# An antibody Fv meets the surface of PPT2

The surface our antibody covers on the human lysosomal thioesterase PPT2 is a patch of helices and loops, where aromatic and aliphatic side chains lie alongside charged ones.

Here is the target: SYKPVIVVHGLFDSSYSFRHLLEYINETHPGTVVTVLDLFDGRESLRPLWEQVQGFREAVVPIMAKAPQGVHLICYSQGGLVCRALLSVMDDHNVDSFISLSSPQMGQYGDTDYLKWLFPTSMRSNLYRICYSPWGQEFSICNYWHDPHHDDLYLNASSFLALINGERDHPNATVWRKNFLRVGHLVLIGGPDDGVITPWQSSFFGFYDANETVLEMEEQLVYLRDSFGLKTLLARGAIVRCPMAGISHTAWHSNRTLYETCIEPWLS

And our starting Fv: VH: QVQLVQSGAEVKKPGSSVKVSCKASGGTFSDYAISWVRQAPGQGLEYLGYIIPIFDTAKYNEKFKGRVTITADKSTSTAYMELSSLRSEDTAVYYCARGPGFSDFWEGYFDYWGQGTMVTVSS VL: DVVMTQSPLSLPVTLGQPASISCRSSQSLVYRDGNTYLYWFQQRPGQSPRRLIYKVSNRDSGVPDRFSGSGSGTDFTLKISRVEAEDVGVYYCMQGTHWPYTFGQGTKLEIK

Predicted starting complex, target first:
Amino acid sequence: SYKPVIVVHGLFDSSYSFRHLLEYINETHPGTVVTVLDLFDGRESLRPLWEQVQGFREAVVPIMAKAPQGVHLICYSQGGLVCRALLSVMDDHNVDSFISLSSPQMGQYGDTDYLKWLFPTSMRSNLYRICYSPWGQEFSICNYWHDPHHDDLYLNASSFLALINGERDHPNATVWRKNFLRVGHLVLIGGPDDGVITPWQSSFFGFYDANETVLEMEEQLVYLRDSFGLKTLLARGAIVRCPMAGISHTAWHSNRTLYETCIEPWLS
Amino acid sequence: QVQLVQSGAEVKKPGSSVKVSCKASGGTFSDYAISWVRQAPGQGLEYLGYIIPIFDTAKYNEKFKGRVTITADKSTSTAYMELSSLRSEDTAVYYCARGPGFSDFWEGYFDYWGQGTMVTVSS
Amino acid sequence: DVVMTQSPLSLPVTLGQPASISCRSSQSLVYRDGNTYLYWFQQRPGQSPRRLIYKVSNRDSGVPDRFSGSGSGTDFTLKISRVEAEDVGVYYCMQGTHWPYTFGQGTKLEIK
Repeated sequence: SYKPVIVVHGLFDSSYSFRHLLEYINETHPGTVVTVLDLFDGRESLRPLWEQVQGFREAVVPIMAKAPQGVHLICYSQGGLVCRALLSVMDDHNVDSFISLSSPQMGQYGDTDYLKWLFPTSMRSNLYRICYSPWGQEFSICNYWHDPHHDDLYLNASSFLALINGERDHPNATVWRKNFLRVGHLVLIGGPDDGVITPWQSSFFGFYDANETVLEMEEQLVYLRDSFGLKTLLARGAIVRCPMAGISHTAWHSNRTLYETCIEPWLS
Repeated sequence: QVQLVQSGAEVKKPGSSVKVSCKASGGTFSDYAISWVRQAPGQGLEYLGYIIPIFDTAKYNEKFKGRVTITADKSTSTAYMELSSLRSEDTAVYYCARGPGFSDFWEGYFDYWGQGTMVTVSS
Repeated sequence: DVVMTQSPLSLPVTLGQPASISCRSSQSLVYRDGNTYLYWFQQRPGQSPRRLIYKVSNRDSGVPDRFSGSGSGTDFTLKISRVEAEDVGVYYCMQGTHWPYTFGQGTKLEIK
């Protein structure tokens, strides 16, 4: 029998968006129990990410308890950050595959149509003034805003991303790293035609330097210092990178080729 | 340049509700938070909560949770605060004020205030 | 909630003399971004509050230079170098670092 699958949605999203993904899993892995968590839907996805992590933690505990052999996580967009934090704060998780579906793992720095809708008169070069304020940190999108031109503010003011990345000291950082390293596989999915995640390489733990040149995962300080376990996971052969071109941000969970190539092999 | 104009004074009985309006002009309404603050006679200022019109998202002081509802109508550039289950101690002047904005990137908390709306709760 | 304590609560001052108002918070107002979200407001009789000072020491446009703010951490001061008749009113400090935002109880400035 197959391990249960838990699905975590993204910003302005809901459980309904995943009906095609559910179909694909049922066809290739019949009998798999799939739970799409129906929490923090729509505008509730703007709540601070730590609040979301606490709520999702409460929802996953009974599912994991019923499956001592382990579970899989499929986490989309903002949901991938929630899931990574979840794996860090839970010393008792039993996640085998953590599948990160086009998630801004190293942060977001983009004037996309999506973010233009959220901030219609703002430009990315100026959002740091709002996002790194106490008012801004009450909103999820600001919890992972990463302005490469104001890295000092990011490092000091980010209440979420800089902490789970180990970029700012935290008394729980050692425990969080230990917990995250218990995952069996980290499956990273994303691509250049996403249109929302900026840079799209954030889904693979790449990000901009101060000149907006993308540095890959292995060039990032958090990787080199092994701050939360990326170097250790890569050395184990536990990191899977599955880039795919031609997929827009809203299509990752409804593309059959993407599912068959990048997701299906990891749903043991 | 930014103006916040509030609805007129209200007299209410205990147990009823009141809805105060705050119409904004001279700026981009959806680009900033609208906050609500009250001042009982002879007393100081007390913060109720805010709304961010572009997100249609409100946040409330827990002291008032369950009794206060803050909404916005972007088409008329108007924010509303509704307080239910009124008590005599809710007698106060209610102010709207502009909070932090997205588009101006200035760090203003309460840089522009409405004229105030007196709400009197008496039996 | 962060408690903001002002002193004095009543401040009679002779015209042309300096005035000083203290505000103390129950917690540090220094946020992780290095900013201190401490504000001062003036409420003249019969009027809405008006912001004077933002982030400890920055005067708003149109506020006379006789008003100045200072302080750090938990202790803050508003000073008026030479009190004028138009300065009569109640002065409030407010913190914006911790939710919910809270105000001091007010200091009523009067001319002797």

None of these antibodies has been made or assayed; structures and binding effects alike are predictions. Numbering runs sequentially along each chain. Antibody residues are labelled heavy or light, all others belong to PPT2, and the parent is the best design so far.

## Candidate 1

Relative to the parent, heavy D56G + K59R probably binds about the same. In CDR-H2, glycine gives up the aspartate's salt bridge to R43, while arginine keeps the lysine's bridge to E138. New packing of heavy I54 against W117 may offset the loss. We keep the parent.

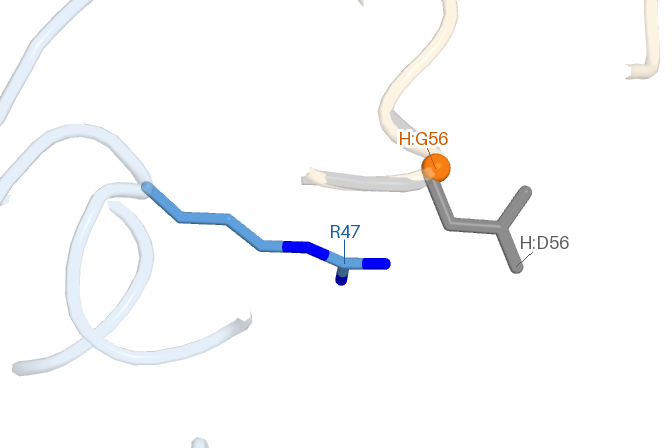
Heavy D56G near R47, with the old binder overlaid on the new pose: old side chain gray, new residue orange, target blue. Throughout, dashed lines are the polar contacts of just the one model drawn; some don't hold up in repeat predictions, and the text doesn't count them.

## Candidate 2

Modelling places heavy D56G + T57I + P100L below the parent. The R43 bridge disappears again, although isoleucine settles against L46 and F139. In CDR-H3, leucine meets W135 just as proline does. Losing proline's rigidity might hurt, but the contacts don't settle the cause. We discard all three.

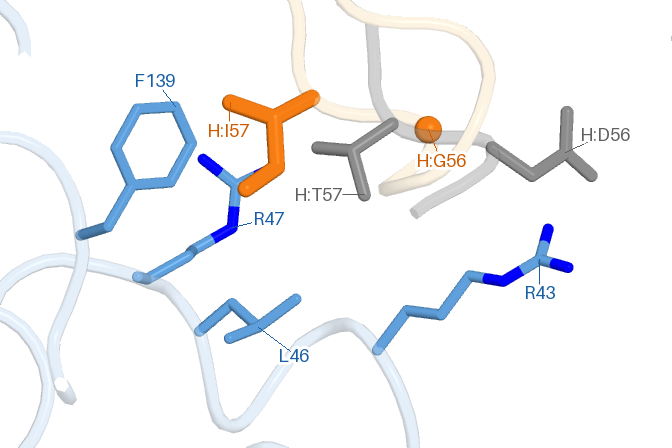
Heavy T57I + D56G beside R43, L46, R47 and F139.

## Candidate 3

Now we look at heavy D56G + T57I + F105Y + light W99R. The prediction: greatly enhanced binding. In CDR-L3, a tryptophan with no stable contact becomes an arginine that pairs with E138. Heavy K59 loses its bridge to that carboxylate, and heavy Y50 gains a hydrogen bond to it. Heavy G56 gives up the R43 bridge, and heavy I57 rests on L46.

In CDR-H3, tyrosine abandons phenylalanine's contacts with S122, N126, L127, R129 and I130, while heavy W106 picks up I130. The new charge pair is an attractive explanation, but no mutation is isolated. Since both CDR-H2 mutations also appear in candidate 2, suspicion there shifts toward heavy P100L. All four carry forward.

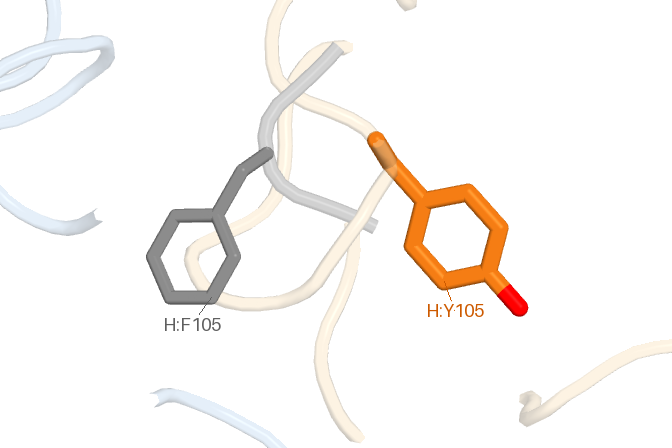
Heavy F105Y, with the old binder overlaid on the new pose and no target residue near enough to draw.

## Candidate 4

The heavy I54M + I57Y + light G96A variant shows essentially unchanged predicted binding. Methionine trades a backbone hydrogen bond to R43 for packing against W117, and tyrosine leaves L46 for R47 and F139. The CDR-L3 alanine, like glycine, only grazes P134. These look like even exchanges, and the parent stays.

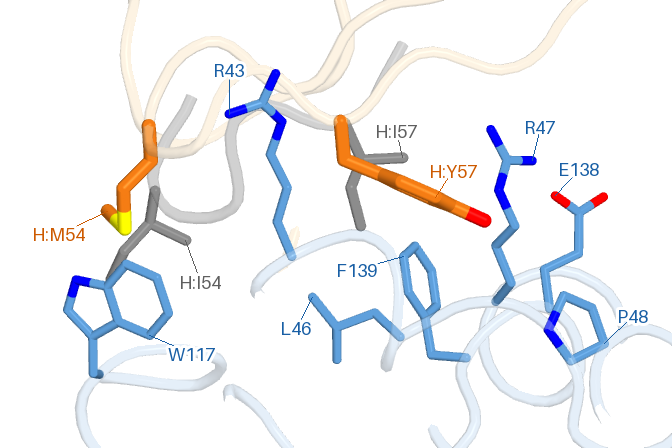
Heavy I57Y + I54M among R43, L46, R47, W117 and F139.

## Candidate 5

What heavy K59R + S103T does to predicted binding is leave it about as is. Where lysine only brushes E138, arginine bridges E51 and E138 and lies against P48. It also approaches positive R47, which may cancel the benefit. In CDR-H3, serine's hydrogen bond to T121 gives way to backbone bonds to T121 and S122. We keep neither mutation.

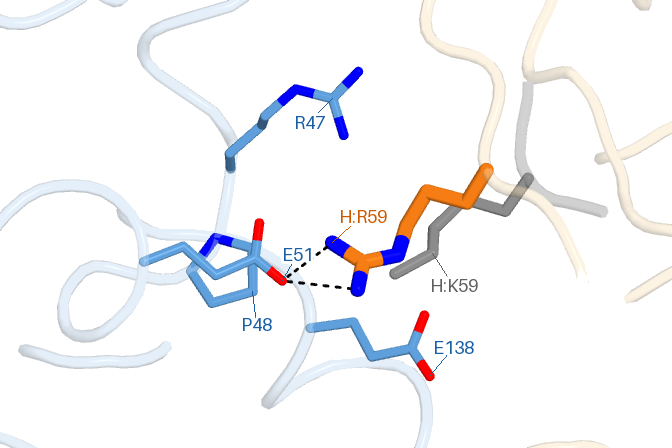
Heavy K59R with R47, P48, E51 and E138.

## Candidate 6

Compared with the parent, heavy I54M + I57F is expected to bind much the same. Methionine swaps the R43 backbone bond for hydrophobic W117 and L118. Phenylalanine, like tyrosine earlier, moves from L46 to R47 and F139, so a ring here seems to offer little over isoleucine. The parent stands.

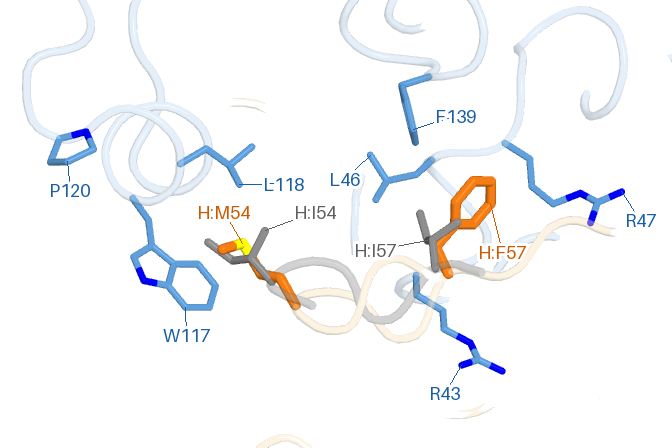
Heavy I57F + I54M near R43, L46, R47, W117, L118 and F139.

## Candidate 7

Computation puts heavy Y50W + K59R + light D33N level with the parent. The CDR-H2 tryptophan keeps W135 and adds F139, but loses tyrosine's hydrogen bond to E138. Arginine bridges E138, again close to R47. In CDR-L1, asparagine retains the packing against Y132 and adds a hydrogen bond to its backbone. Gains and losses apparently balance, and nothing carries forward.

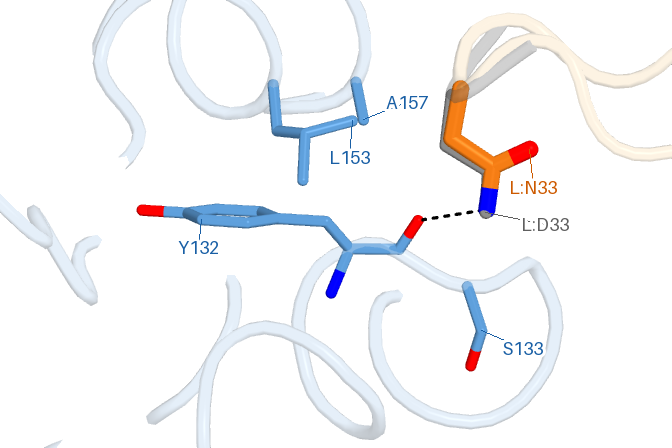
Light D33N beside Y132, S133, L153 and A157.

## Candidate 8

We turn to heavy I54M + G101S. The predicted call: no real change in binding. Methionine exchanges the R43 bond for P120, and the CDR-H3 serine skims I130 and W135 as glycine does. Nearby, heavy Y105 engages S122, M123 and N126 while heavy W106 releases R129 and I130, perhaps another even trade. We retain the parent.

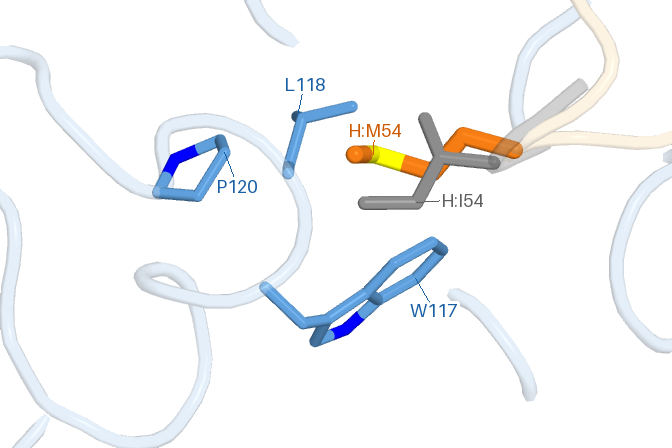
Heavy I54M with W117, L118 and P120.

## Candidate 9

The heavy D31Y + I54M + light G34A + G96A variant shows better predicted binding. In CDR-H1, an aspartate that hardly reaches T121 becomes a tyrosine lying against P120, and aromatic rings generally suit proline. Methionine leaves R43 for W117. Like the glycines they replace, light A34 in CDR-L1 makes no lasting contact and light A96 grazes P134.

Elsewhere, heavy A33 and heavy G101 engage W135, and heavy W106 adds S133. Because heavy I54M and light G96A have appeared without a gain, the tyrosine is a plausible contributor, though unproven. This becomes the parent.

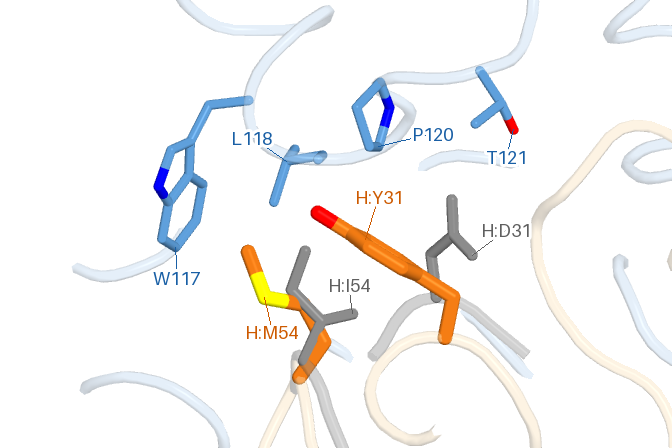
Heavy I54M + D31Y beside W117, L118, P120 and T121.

## Candidate 10

What heavy W106T does to modelled binding is weaken it. This CDR-H3 tryptophan spreads across R129, I130, S133 and W135, whereas threonine holds none of them. With a single mutation, attribution is clean: the small side chain presumably cannot replace the indole's broad surface. Heavy G101 and heavy F102 also let go of W135. We keep tryptophan.

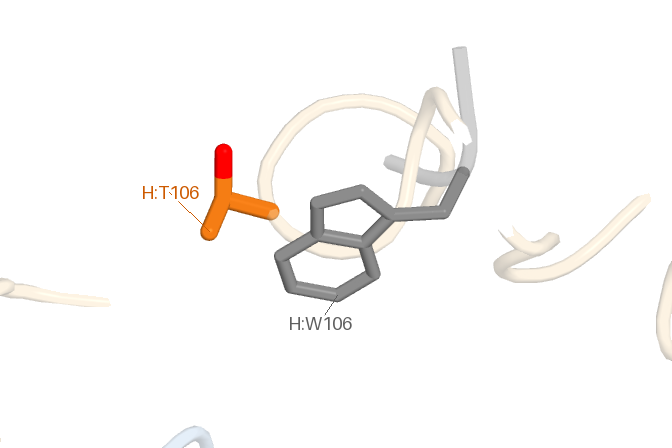
Heavy W106T, with the old binder overlaid on the new pose and no target residue within drawing range.

## Candidate 11

Relative to the parent, heavy K59R + light R59L is predicted to bind slightly worse. The new arginine trades lysine's E138 bridge for E51, touching P48 and nearing R47. Light position 59, in CDR-L2, has no stable contact either way. Heavy W106 loses S133 and W135, which may contribute to the dip. The parent remains.

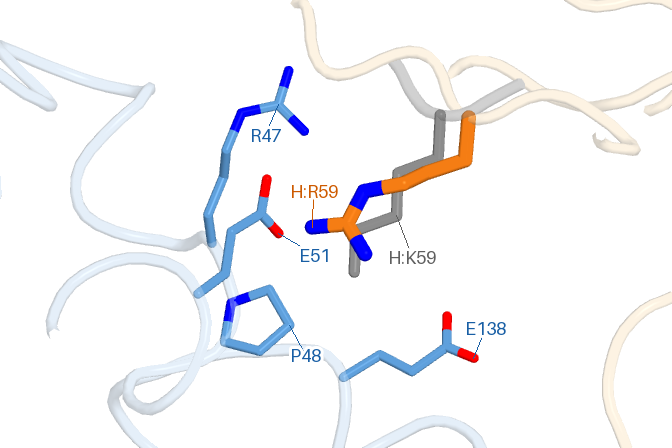
Heavy K59R amid R47, P48, E51 and E138.

## Candidate 12

Modelling places heavy K59R + S103T + light R59L slightly above the parent. Arginine now keeps E138 and adds E51 and P48, still near R47. Light L59 stays off the target, and heavy Y31 gains a hydrogen bond to the backbone of W117.

Only heavy S103T separates this from candidate 11, yet threonine merely brushes I130, where serine brushes T121, S122 and I130. Its own contacts don't explain the gain, and candidate 5 suggests that the effect depends on context. We adopt all three.

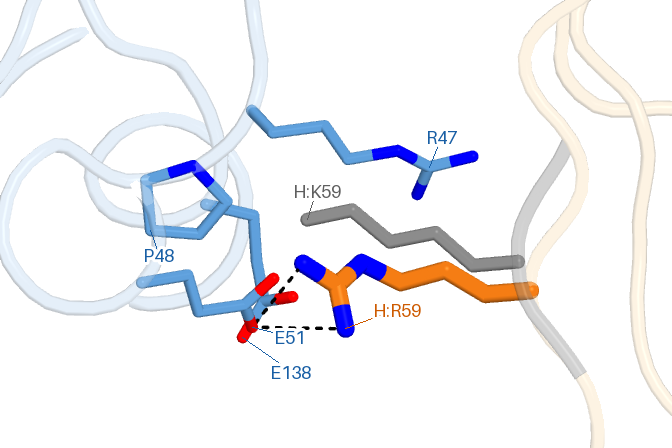
Heavy K59R shown with R47, P48, E51 and E138.

## Candidate 13

Consider heavy F55M + G101F + light Y31V. The prediction: sharply reduced binding. In CDR-H2, methionine keeps L118 but exchanges L46 and W117 for F139 and a backbone bond to R43. Heavy F101 lacks glycine's backbone bond to W135, and the CDR-L1 valine holds P134 but drops S133.

Heavy A33 and heavy Y50 lose W135 too. Bulk replacing glycine may disturb the packing around that ring, though either lost aromatic could share the blame. We keep the parent.

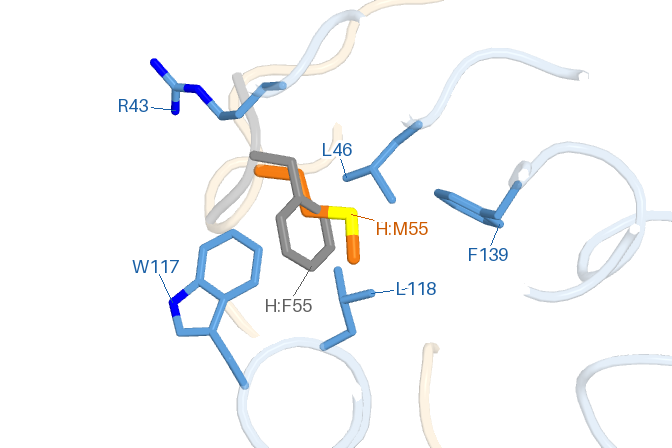
Heavy F55M among R43, L46, W117, L118 and F139.

## Candidate 14

The light R32L variant shows about the same computed binding. In CDR-L1, leucine removes a positive charge near R168 and keeps A157, but loses N156. Heavy R59 also loses its E138 bridge, so any relief from repulsion may be offset. The parent stays.

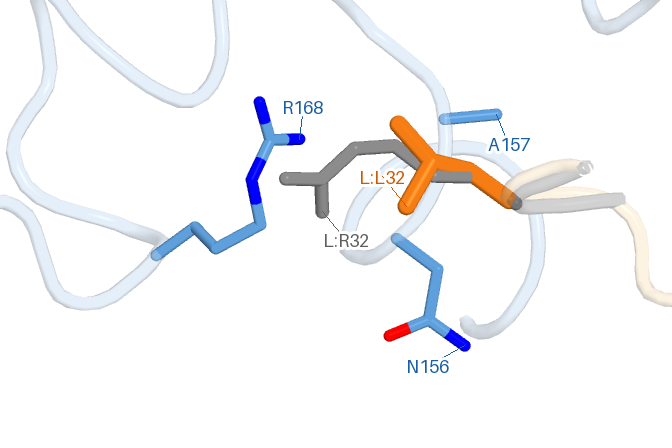
Light R32L beside N156, A157 and R168.

## What PPT2 asks of a binder

Our best design is candidate 12, predicted to bind far better than the start, with a confidently modelled interface: VH: QVQLVQSGAEVKKPGSSVKVSCKASGGTFSYYAISWVRQAPGQGLEYLGYIIPMFGIARYNEKFKGRVTITADKSTSTAYMELSSLRSEDTAVYYCARGPGFTDYWEGYFDYWGQGTMVTVSS VL: DVVMTQSPLSLPVTLGQPASISCRSSQSLVYRDANTYLYWFQQRPGQSPRRLIYKVSNLDSGVPDRFSGSGSGTDFTLKISRVEAEDVGVYYCMQATHRPYTFGQGTKLEIK

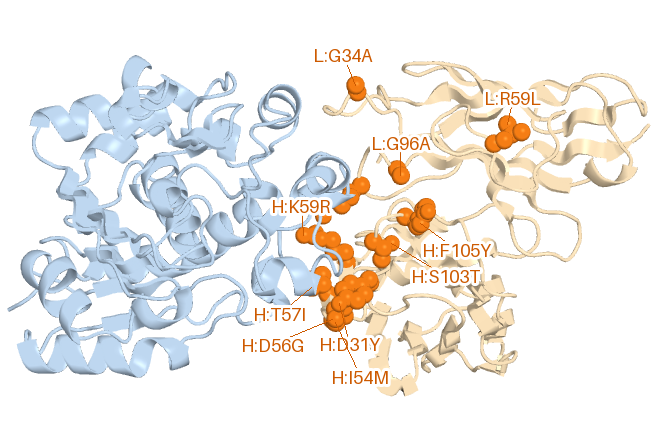
The whole final complex, with PPT2 pale blue, the antibody pale orange and side chains that differ from the start as orange spheres.

The predictions favor enclosing W135 with heavy A33, heavy Y50, heavy I52, heavy P100, heavy F102 and the backbone of heavy G101. The clearest single preference is for the broad ring of heavy W106.

Around that core, they favor hydrophobic cover: heavy Y31, heavy M54, heavy F55 and heavy I57 across L46, W117, L118 and P120, with light Y31 and light Y37 against P134. The better designs also give E138 a positive partner in light R99, while arginine at heavy 59 has mixed results, perhaps because of R47.

They argue against shrinking heavy W106 and, less certainly because the mutations come in groups, against replacing heavy P100, enlarging heavy G101 to an aromatic, or removing the rings of heavy F55 and light Y31.